# Substitutions in a minibinder against a bacterial DUF1637 protein

The target is a bacterial DUF1637 domain-containing protein.

Target sequence: MVGEVKNAAGLVFAKDKFNVVKKAGVKGDLITKHNHAEAYIIFTVVKGAVRVFLNDEEIHDLIPGDILYFDGDNYINVEFLEDGEFFVTLIDK

Starting binder: QNITLTEEVIRKAFEKNPDALLEIVRQADEEGFFDPLTKKARKRFDELLEKVKNGEDTEEERKEFFRLAQQGLAVNWFSEEGAPHREAFAKILQ

The predicted pose of the binder on its target:
Amino acid sequence: MVGEVKNAAGLVFAKDKFNVVKKAGVKGDLITKHNHAEAYIIFTVVKGAVRVFLNDEEIHDLIPGDILYFDGDNYINVEFLEDGEFFVTLIDK
Amino acid sequence: QNITLTEEVIRKAFEKNPDALLEIVRQADEEGFFDPLTKKARKRFDELLEKVKNGEDTEEERKEFFRLAQQGLAVNWFSEEGAPHREAFAKILQ
Repeated sequence: MVGEVKNAAGLVFAKDKFNVVKKAGVKGDLITKHNHAEAYIIFTVVKGAVRVFLNDEEIHDLIPGDILYFDGDNYINVEFLEDGEFFVTLIDK
Repeated sequence: QNITLTEEVIRKAFEKNPDALLEIVRQADEEGFFDPLTKKARKRFDELLEKVKNGEDTEEERKEFFRLAQQGLAVNWFSEEGAPHREAFAKILQ
């Protein structure tokens, strides 16, 4: 088969040029500020709502169907505004 | 035990007890904490980890190791899976 379908939290795909991870959380959960200097980041919300902080000051409140791109040199932290789920695609530069 | 995980905190833990810090990293890696590291970043992290384990790292390589270790530990740091690692860090930093 040439296609793979996955949706479980954790490591979704680990490929030569990209990884995809899925994160699930509950309202109030936090993700510690960090970056991924060697990657471009695509952040895709599929359930609930999350608040994304980029470099402490740029704030995006994201809901299902929203997709956010940023260069991984920038720092991200996240707050779950509702019980939620999102994918992060990390693409090698 | 709500330690904010920064490169500086990792550096301080390493200075106080390098073997304990490296064991935290090893356990967290086994648990999938480092899954976000792409193939390139993973390869670089593994190279640096071996140098640090063998005492062969430069100061710049050690800083780069702390940066990549922080990237791996960060996402699950405050989740339930991160609690034992937060406790272990707190013990090192006492």

All structures and binding outcomes here are computed predictions, not measurements.

## The loops at binder positions 35 and 75

The D35F/V75D mutant's predicted binding falls far below that of the starting design, our first incumbent. Originally, binder Asp35 rests against target Leu11 and makes a backbone hydrogen bond to target Asn19, while binder Val75 lies against target Lys23 and Ile31. The mutant cannot be placed on the target with confidence. Putting a carboxylate beside a hydrophobic isoleucine could be costly, but either substitution might be responsible.

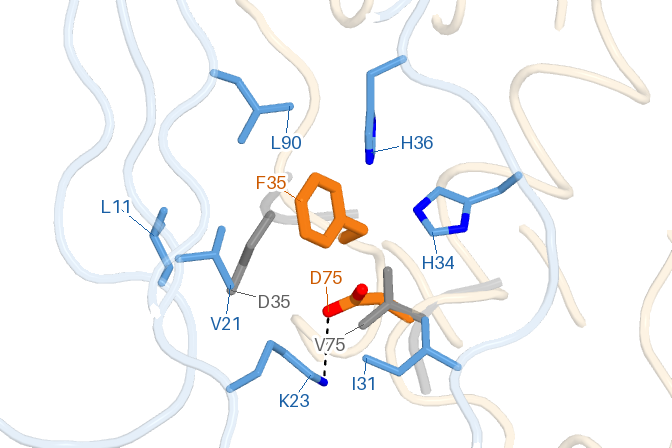
D35F/V75D near target Leu11, Lys23 and Ile31, with old side chains in gray, new ones in orange and target residues in blue. In every panel, a dashed line is a polar contact in that particular model; a bond that most other predictions lack is treated as absent in the text.

Our model suggests that I3V/K39R/Q70N enhances recognition of the target, making this the incumbent. Binder position 3 has no stable contact either way. In helix 3, Arg39 keeps the lysine's salt bridge to target Asp16. In helix 4, the shorter Asn70 keeps the hydrogen bond to the backbone of target Lys33 but leaves His34. Elsewhere, some contacts lapse, while binder Leu5 reaches target Thr32 and binder Glu7 hydrogen-bonds to target Tyr75. These additions may help, though no single substitution can be credited.

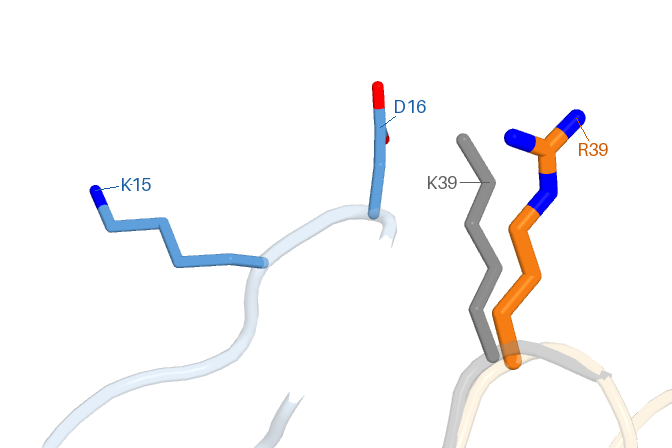
K39R beside target Lys15 and Asp16.

For P36T/K43R/V75F, the prediction is an affinity gain, and all three are carried forward. Binder Thr36 stays against target Val21 without the proline's backbone hydrogen bond to Asn19, and Arg43 makes no lasting contact at this stage. Binder Phe75 keeps the valine's partners, extends to target Val21, Phe86 and Val88, and adds a backbone hydrogen bond to Lys23. An aromatic ring covering this hydrophobic strand surface is the likeliest explanation, although it is not tested alone.

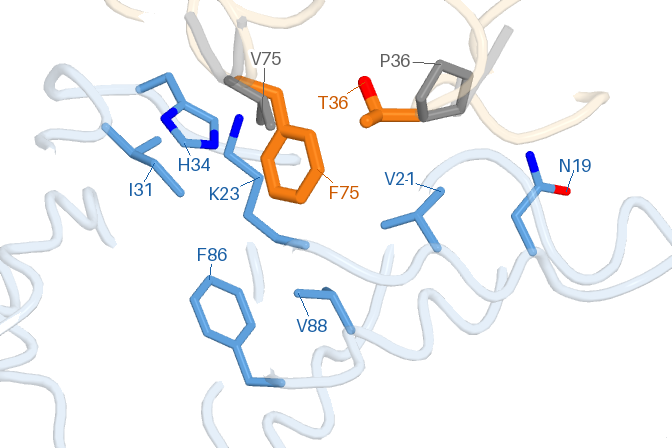
P36T and V75F with target Asn19, Val21, Lys23, Ile31, Phe86 and Val88.

Predicted affinity for E7D/D35T/L68F stays about the same, so the incumbent remains. Binder Asp7 engages target Tyr75 as the glutamate does. Binder Thr35 preserves the aspartate's contacts and adds target Val21, and Phe68 leans on target Glu38, which the leucine only grazes. However, binder Arg67 loses its hydrogen bond to target Asn35, so gains and losses may cancel.

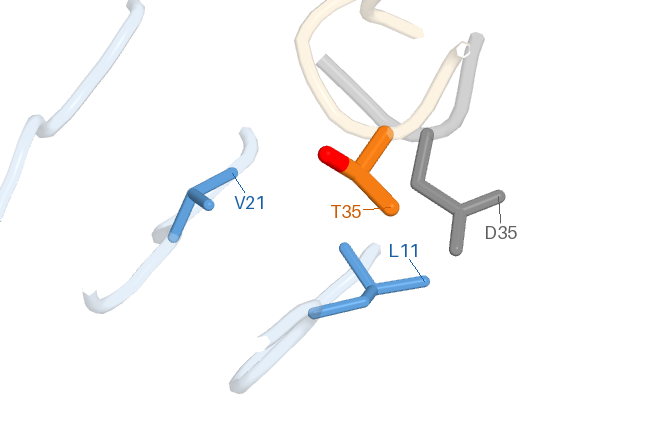
D35T next to target Leu11 and Val21.

## Helix 4 and the target loop around His34

After N70S/A74N, modelled affinity is much lower than the incumbent's. Binder Ser70 loses the asparagine's hydrogen bond to the target Lys33 backbone and only brushes His34. Binder Asn74 touches target His34, as the alanine does, and adds a hydrogen bond to Thr32, but binder Leu5 and Glu7 lose their contacts. Serine may be too short, or asparagine too large for its spot.

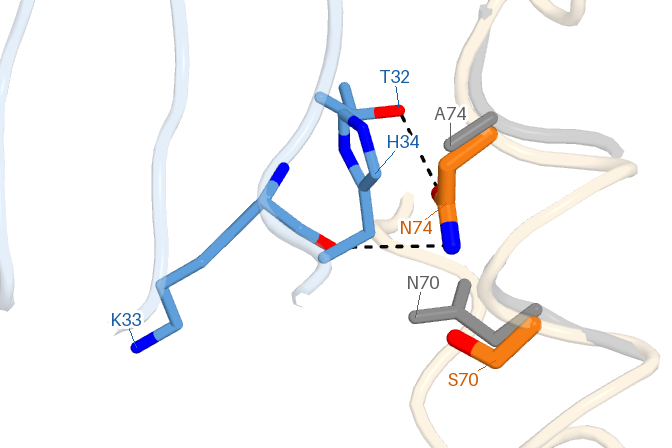
N70S/A74N along target Thr32, Lys33 and His34.

In predicted binding, A41G/F78N roughly parallels the incumbent and is set aside. Removing the methyl at binder position 41 loosens contact with target Glu38, which also loses its salt bridge to binder Arg67. Loop residue 78 trades the ring's contact with target Thr32 for a hydrogen bond to the Leu30 backbone, hinting that the ring is dispensable.

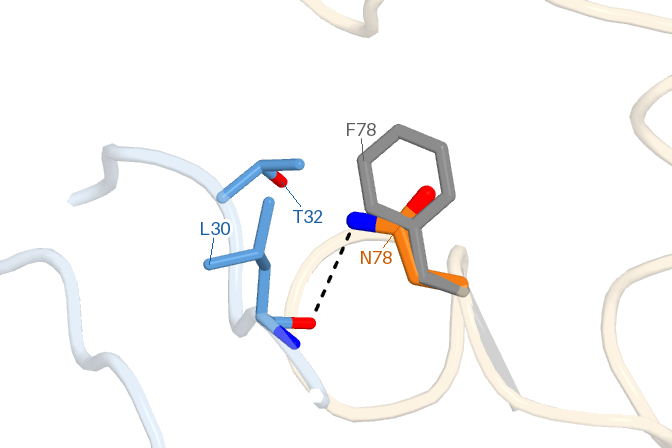
F78N near target Leu30 and Thr32.

The model suggests that R67Y/F75Y/N76H hinders recognition relative to the incumbent. Binder Tyr67 keeps the hydrogen bond to target Asn35 and adds one to the Ala37 backbone, but cannot replace the arginine's salt bridge to Glu38. Binder His76 retains the asparagine's hydrogen bond to target Lys23. Binder Tyr75 loses target Val21, Phe86 and the backbone bond to Lys23, perhaps because its hydroxyl suits that nonpolar surface poorly. New backbone hydrogen bonds form elsewhere, yet the combination still loses.

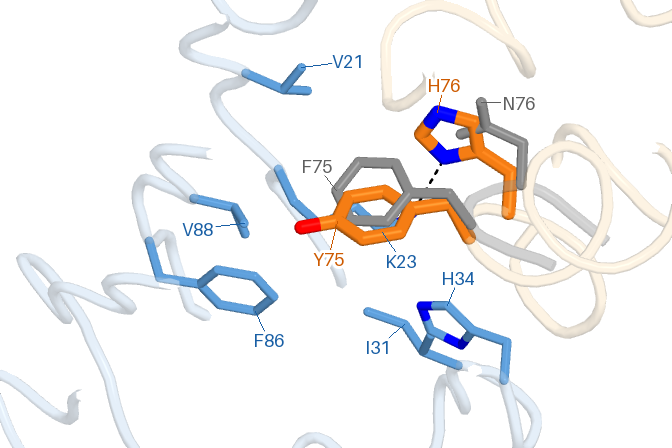
F75Y and N76H with target Val21, Lys23, Ile31, Phe86 and Val88.

A74F brings a large predicted affinity loss against the incumbent. Binder Ala74 sits against target His34, and the phenylalanine reaches Ile31 as well. But binder Leu5, Asp35 and Ala41 lose their contacts with target Thr32, Leu11 and Glu38, respectively, while other contacts appear. Such scattered changes suggest that the ring shifts the whole binder. Because this substitution comes alone, it is good evidence against bulk here.

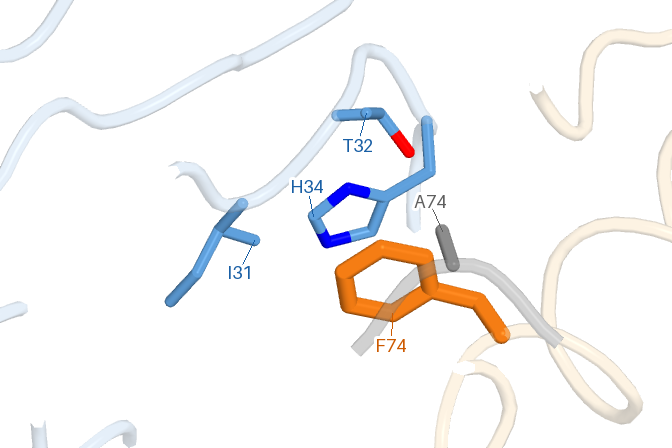
A74F beside target Ile31, Thr32 and His34.

## Helices 3 and 4 and their neighboring loops

Predicted affinity for R39F/F78D drops far below the incumbent's. Binder Phe39 still touches target Asp16, but has no charge to sustain the arginine's salt bridge. Binder Asp78 lies against target Leu30 instead of Thr32. The missing positive charge or the added negative one could be to blame, and this mutant does not separate them.

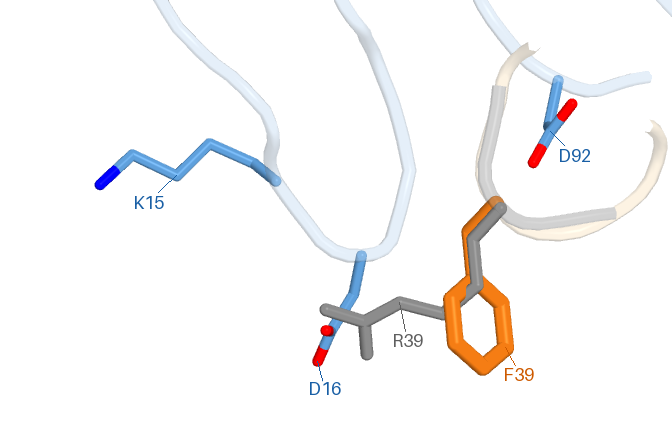
R39F near target Lys15, Asp16 and Asp92.

After T38S/Q71A/F75L, computed affinity is lower than the incumbent's. Binder Ser38 loses the threonine's hydrogen bond to target Asp92 and its close fit against Asn19 and Leu90. Binder Ala71 gives up the glutamine's contacts with target Asn35 and His36. Binder Leu75 holds target Lys23 and Ile31 but no longer reaches Val21, Phe86 or Val88. All three side chains shrink, so any could be the cause.

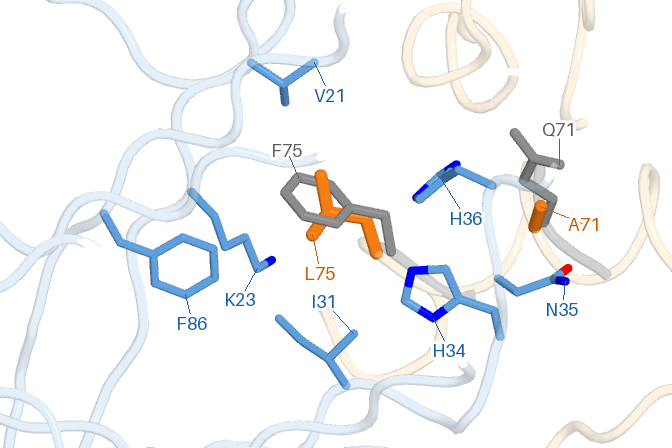
Q71A and F75L with target Val21, Lys23, Ile31, His34, Asn35, His36 and Phe86.

The Q71A mutant's predicted binding outperforms the incumbent's, and it takes over. The glutamine's hydrogen bond to target His36 disappears, and the alanine only skims His34, Asn35 and His36. Binder Lys40 gains a salt bridge to target Glu38, while some other contacts are lost. The contacts do not clearly explain the gain, though alanine's preference for helices may contribute. The result points to T38S or F75L as the problem in the previous mutant.

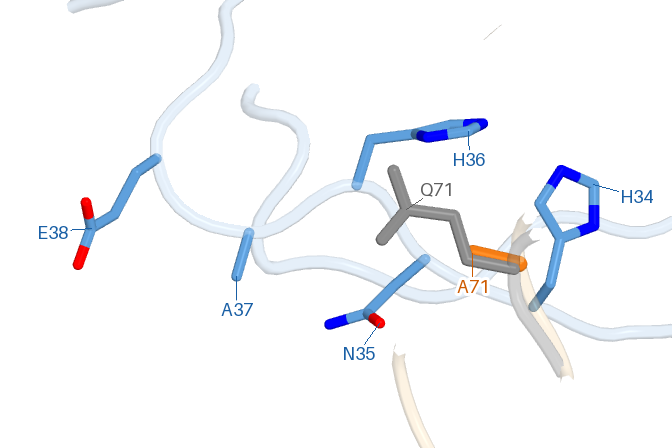
Q71A facing the target loop from His34 to Glu38.

Our model suggests that F78L has little effect on recognition, so Phe78 stays. The binder's leucine keeps the contact with target Thr32 and adds Leu30. As with the asparagine earlier, this position seems not to need an aromatic ring.

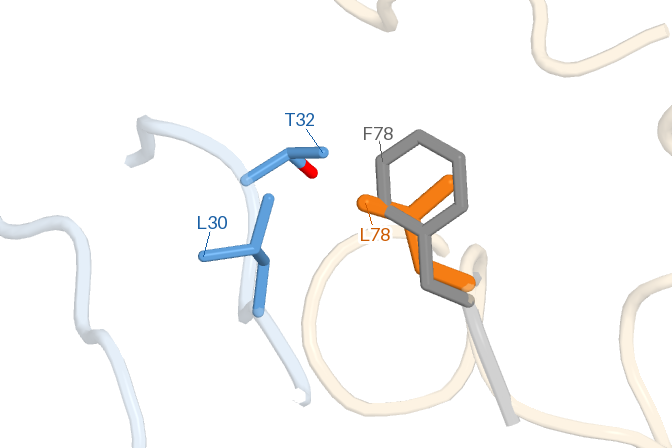
F78L against target Leu30 and Thr32.

K40D/F78T comes out at about parity with the incumbent in predicted affinity and is not kept. Binder Asp40 loses the lysine's salt bridge to target Glu38 and puts a negative charge near Asp92, but retains its backbone hydrogen bond to that residue. Binder Thr78 swaps target Thr32 for a hydrogen bond to the Leu30 backbone. Tolerance of the charge reversal suggests that the backbone matters more than the side chain at 40, although binder Arg67 regaining its bond to target Asn35 may compensate.

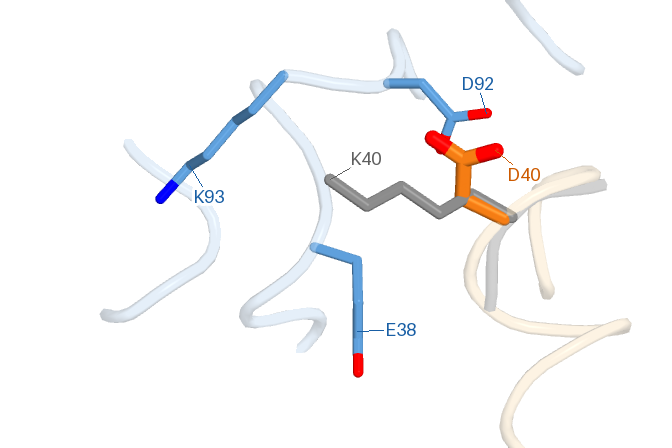
K40D near target Glu38, Asp92 and Lys93.

## The loop leading into helix 3

Predicted affinity for L37T goes down sharply from the incumbent's. Both residues make the same backbone hydrogen bond to target Asn19, so the local contact does not explain it. The losses are elsewhere: binder Lys40 loosens against target Asp92, Phe75 leaves target Phe86, and Asn76 loses its hydrogen bond to target Lys23. The leucine may support the binder's own shape in a way that a small, polar, beta-branched residue cannot.

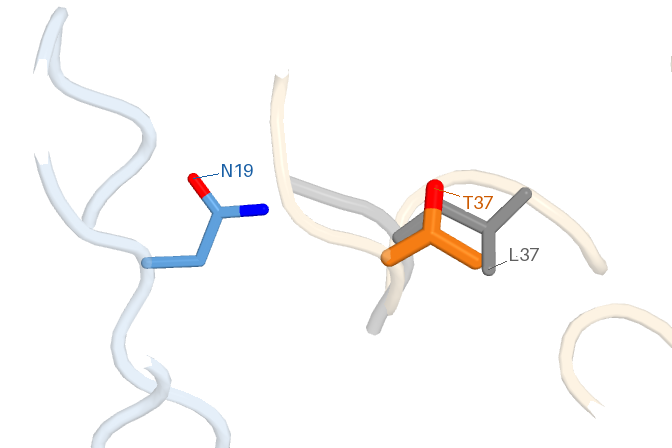
L37T beside target Asn19.

After T38S/A41G, modelled affinity is higher, and the pair joins the incumbent. Binder Ser38 keeps target Leu90 but drops the threonine's hydrogen bond to Asp92, and Gly41 just brushes target Glu38. Binder Arg39 exchanges its salt bridge with target Asp16 for contacts with Ala14 and Phe18 and a hydrogen bond to the Lys15 backbone. Smaller neighbors may let this segment settle differently. Each substitution has appeared before in a mutant that did not improve, so context probably matters, and F75L becomes the main suspect in T38S/Q71A/F75L.

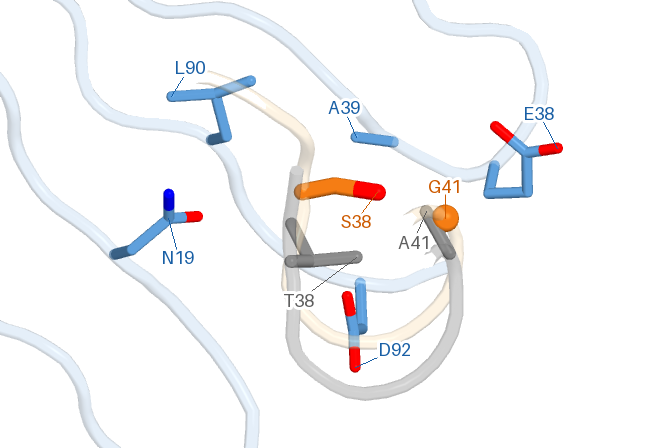
T38S/A41G with target Asn19, Glu38, Ala39, Leu90 and Asp92.

The S38W/A74L/F78L mutant's predicted binding badly underperforms the incumbent's. Binder Trp38 adds target His36 and Ala39 to the serine's contact with Leu90, but neighboring Arg39 loses target Ala14 and Lys15. Binder Leu74 gains no partner beyond the alanine's target His34, and Leu78 leaves target Thr32. Since F78L alone is neutral in an earlier background, crowding at 38, 74 or both is the likelier cause.

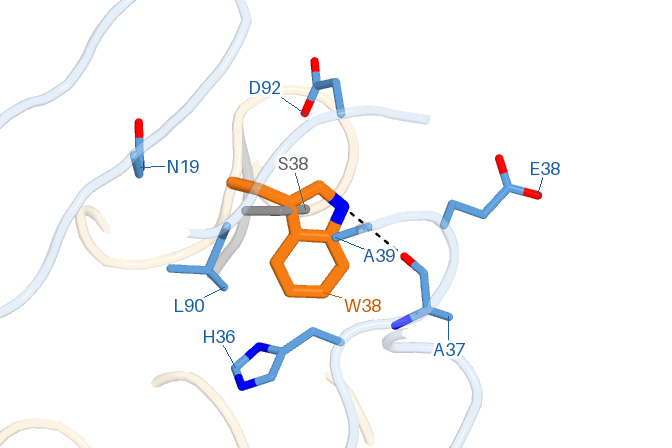
S38W among target Asn19, His36, Ala39, Leu90 and Asp92.

## The whole interface

The best design carries I3V/P36T/T38S/K39R/A41G/K43R/Q70N/Q71A/V75F. It has a confidently modelled interface and is predicted to bind far better than the starting design.

Final binder: QNVTLTEEVIRKAFEKNPDALLEIVRQADEEGFFDTLSRKGRRRFDELLEKVKNGEDTEEERKEFFRLANAGLAFNWFSEEGAPHREAFAKILQ

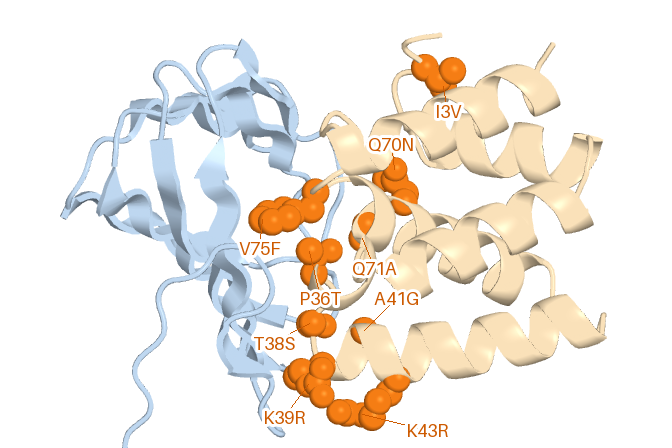
The final complex, with the target in pale blue, the binder in pale orange and the substituted side chains as orange spheres.

The predictions favor phenylalanine at binder position 75, covering target Val21, Lys23, Ile31, Phe86 and Val88. Mutants with aspartate, tyrosine or leucine there all fare worse, though each carries other substitutions. They also favor keeping Leu37, whose backbone joins that of binder Asp35 in hydrogen-bonding to target Asn19.

Close to the target surface, small residues are preferred: alanine at binder positions 71 and 74 against target His34, and Ser38, facing target Leu90, together with Gly41. Polar contacts surround these. Binder Arg39 reaches the target's Lys15 backbone, Arg43 pairs with target Asp92, and Arg67 engages target Asn35 and Glu38. Binder Asn70, Asn76 and Glu7 hydrogen-bond to target Lys33, Lys23 and Tyr75, respectively. None of these polar residues is tested alone, and binder positions 40 and 78 appear fairly tolerant.

The clearest things to avoid are a bulky ring at 74 and threonine at 37, with weaker evidence against bulk at 38 and aromatics in place of Arg39 or Arg67. Extra contacts alone do not raise predicted affinity, and the models seem to favor side chains that let the rest of the binder stay seated.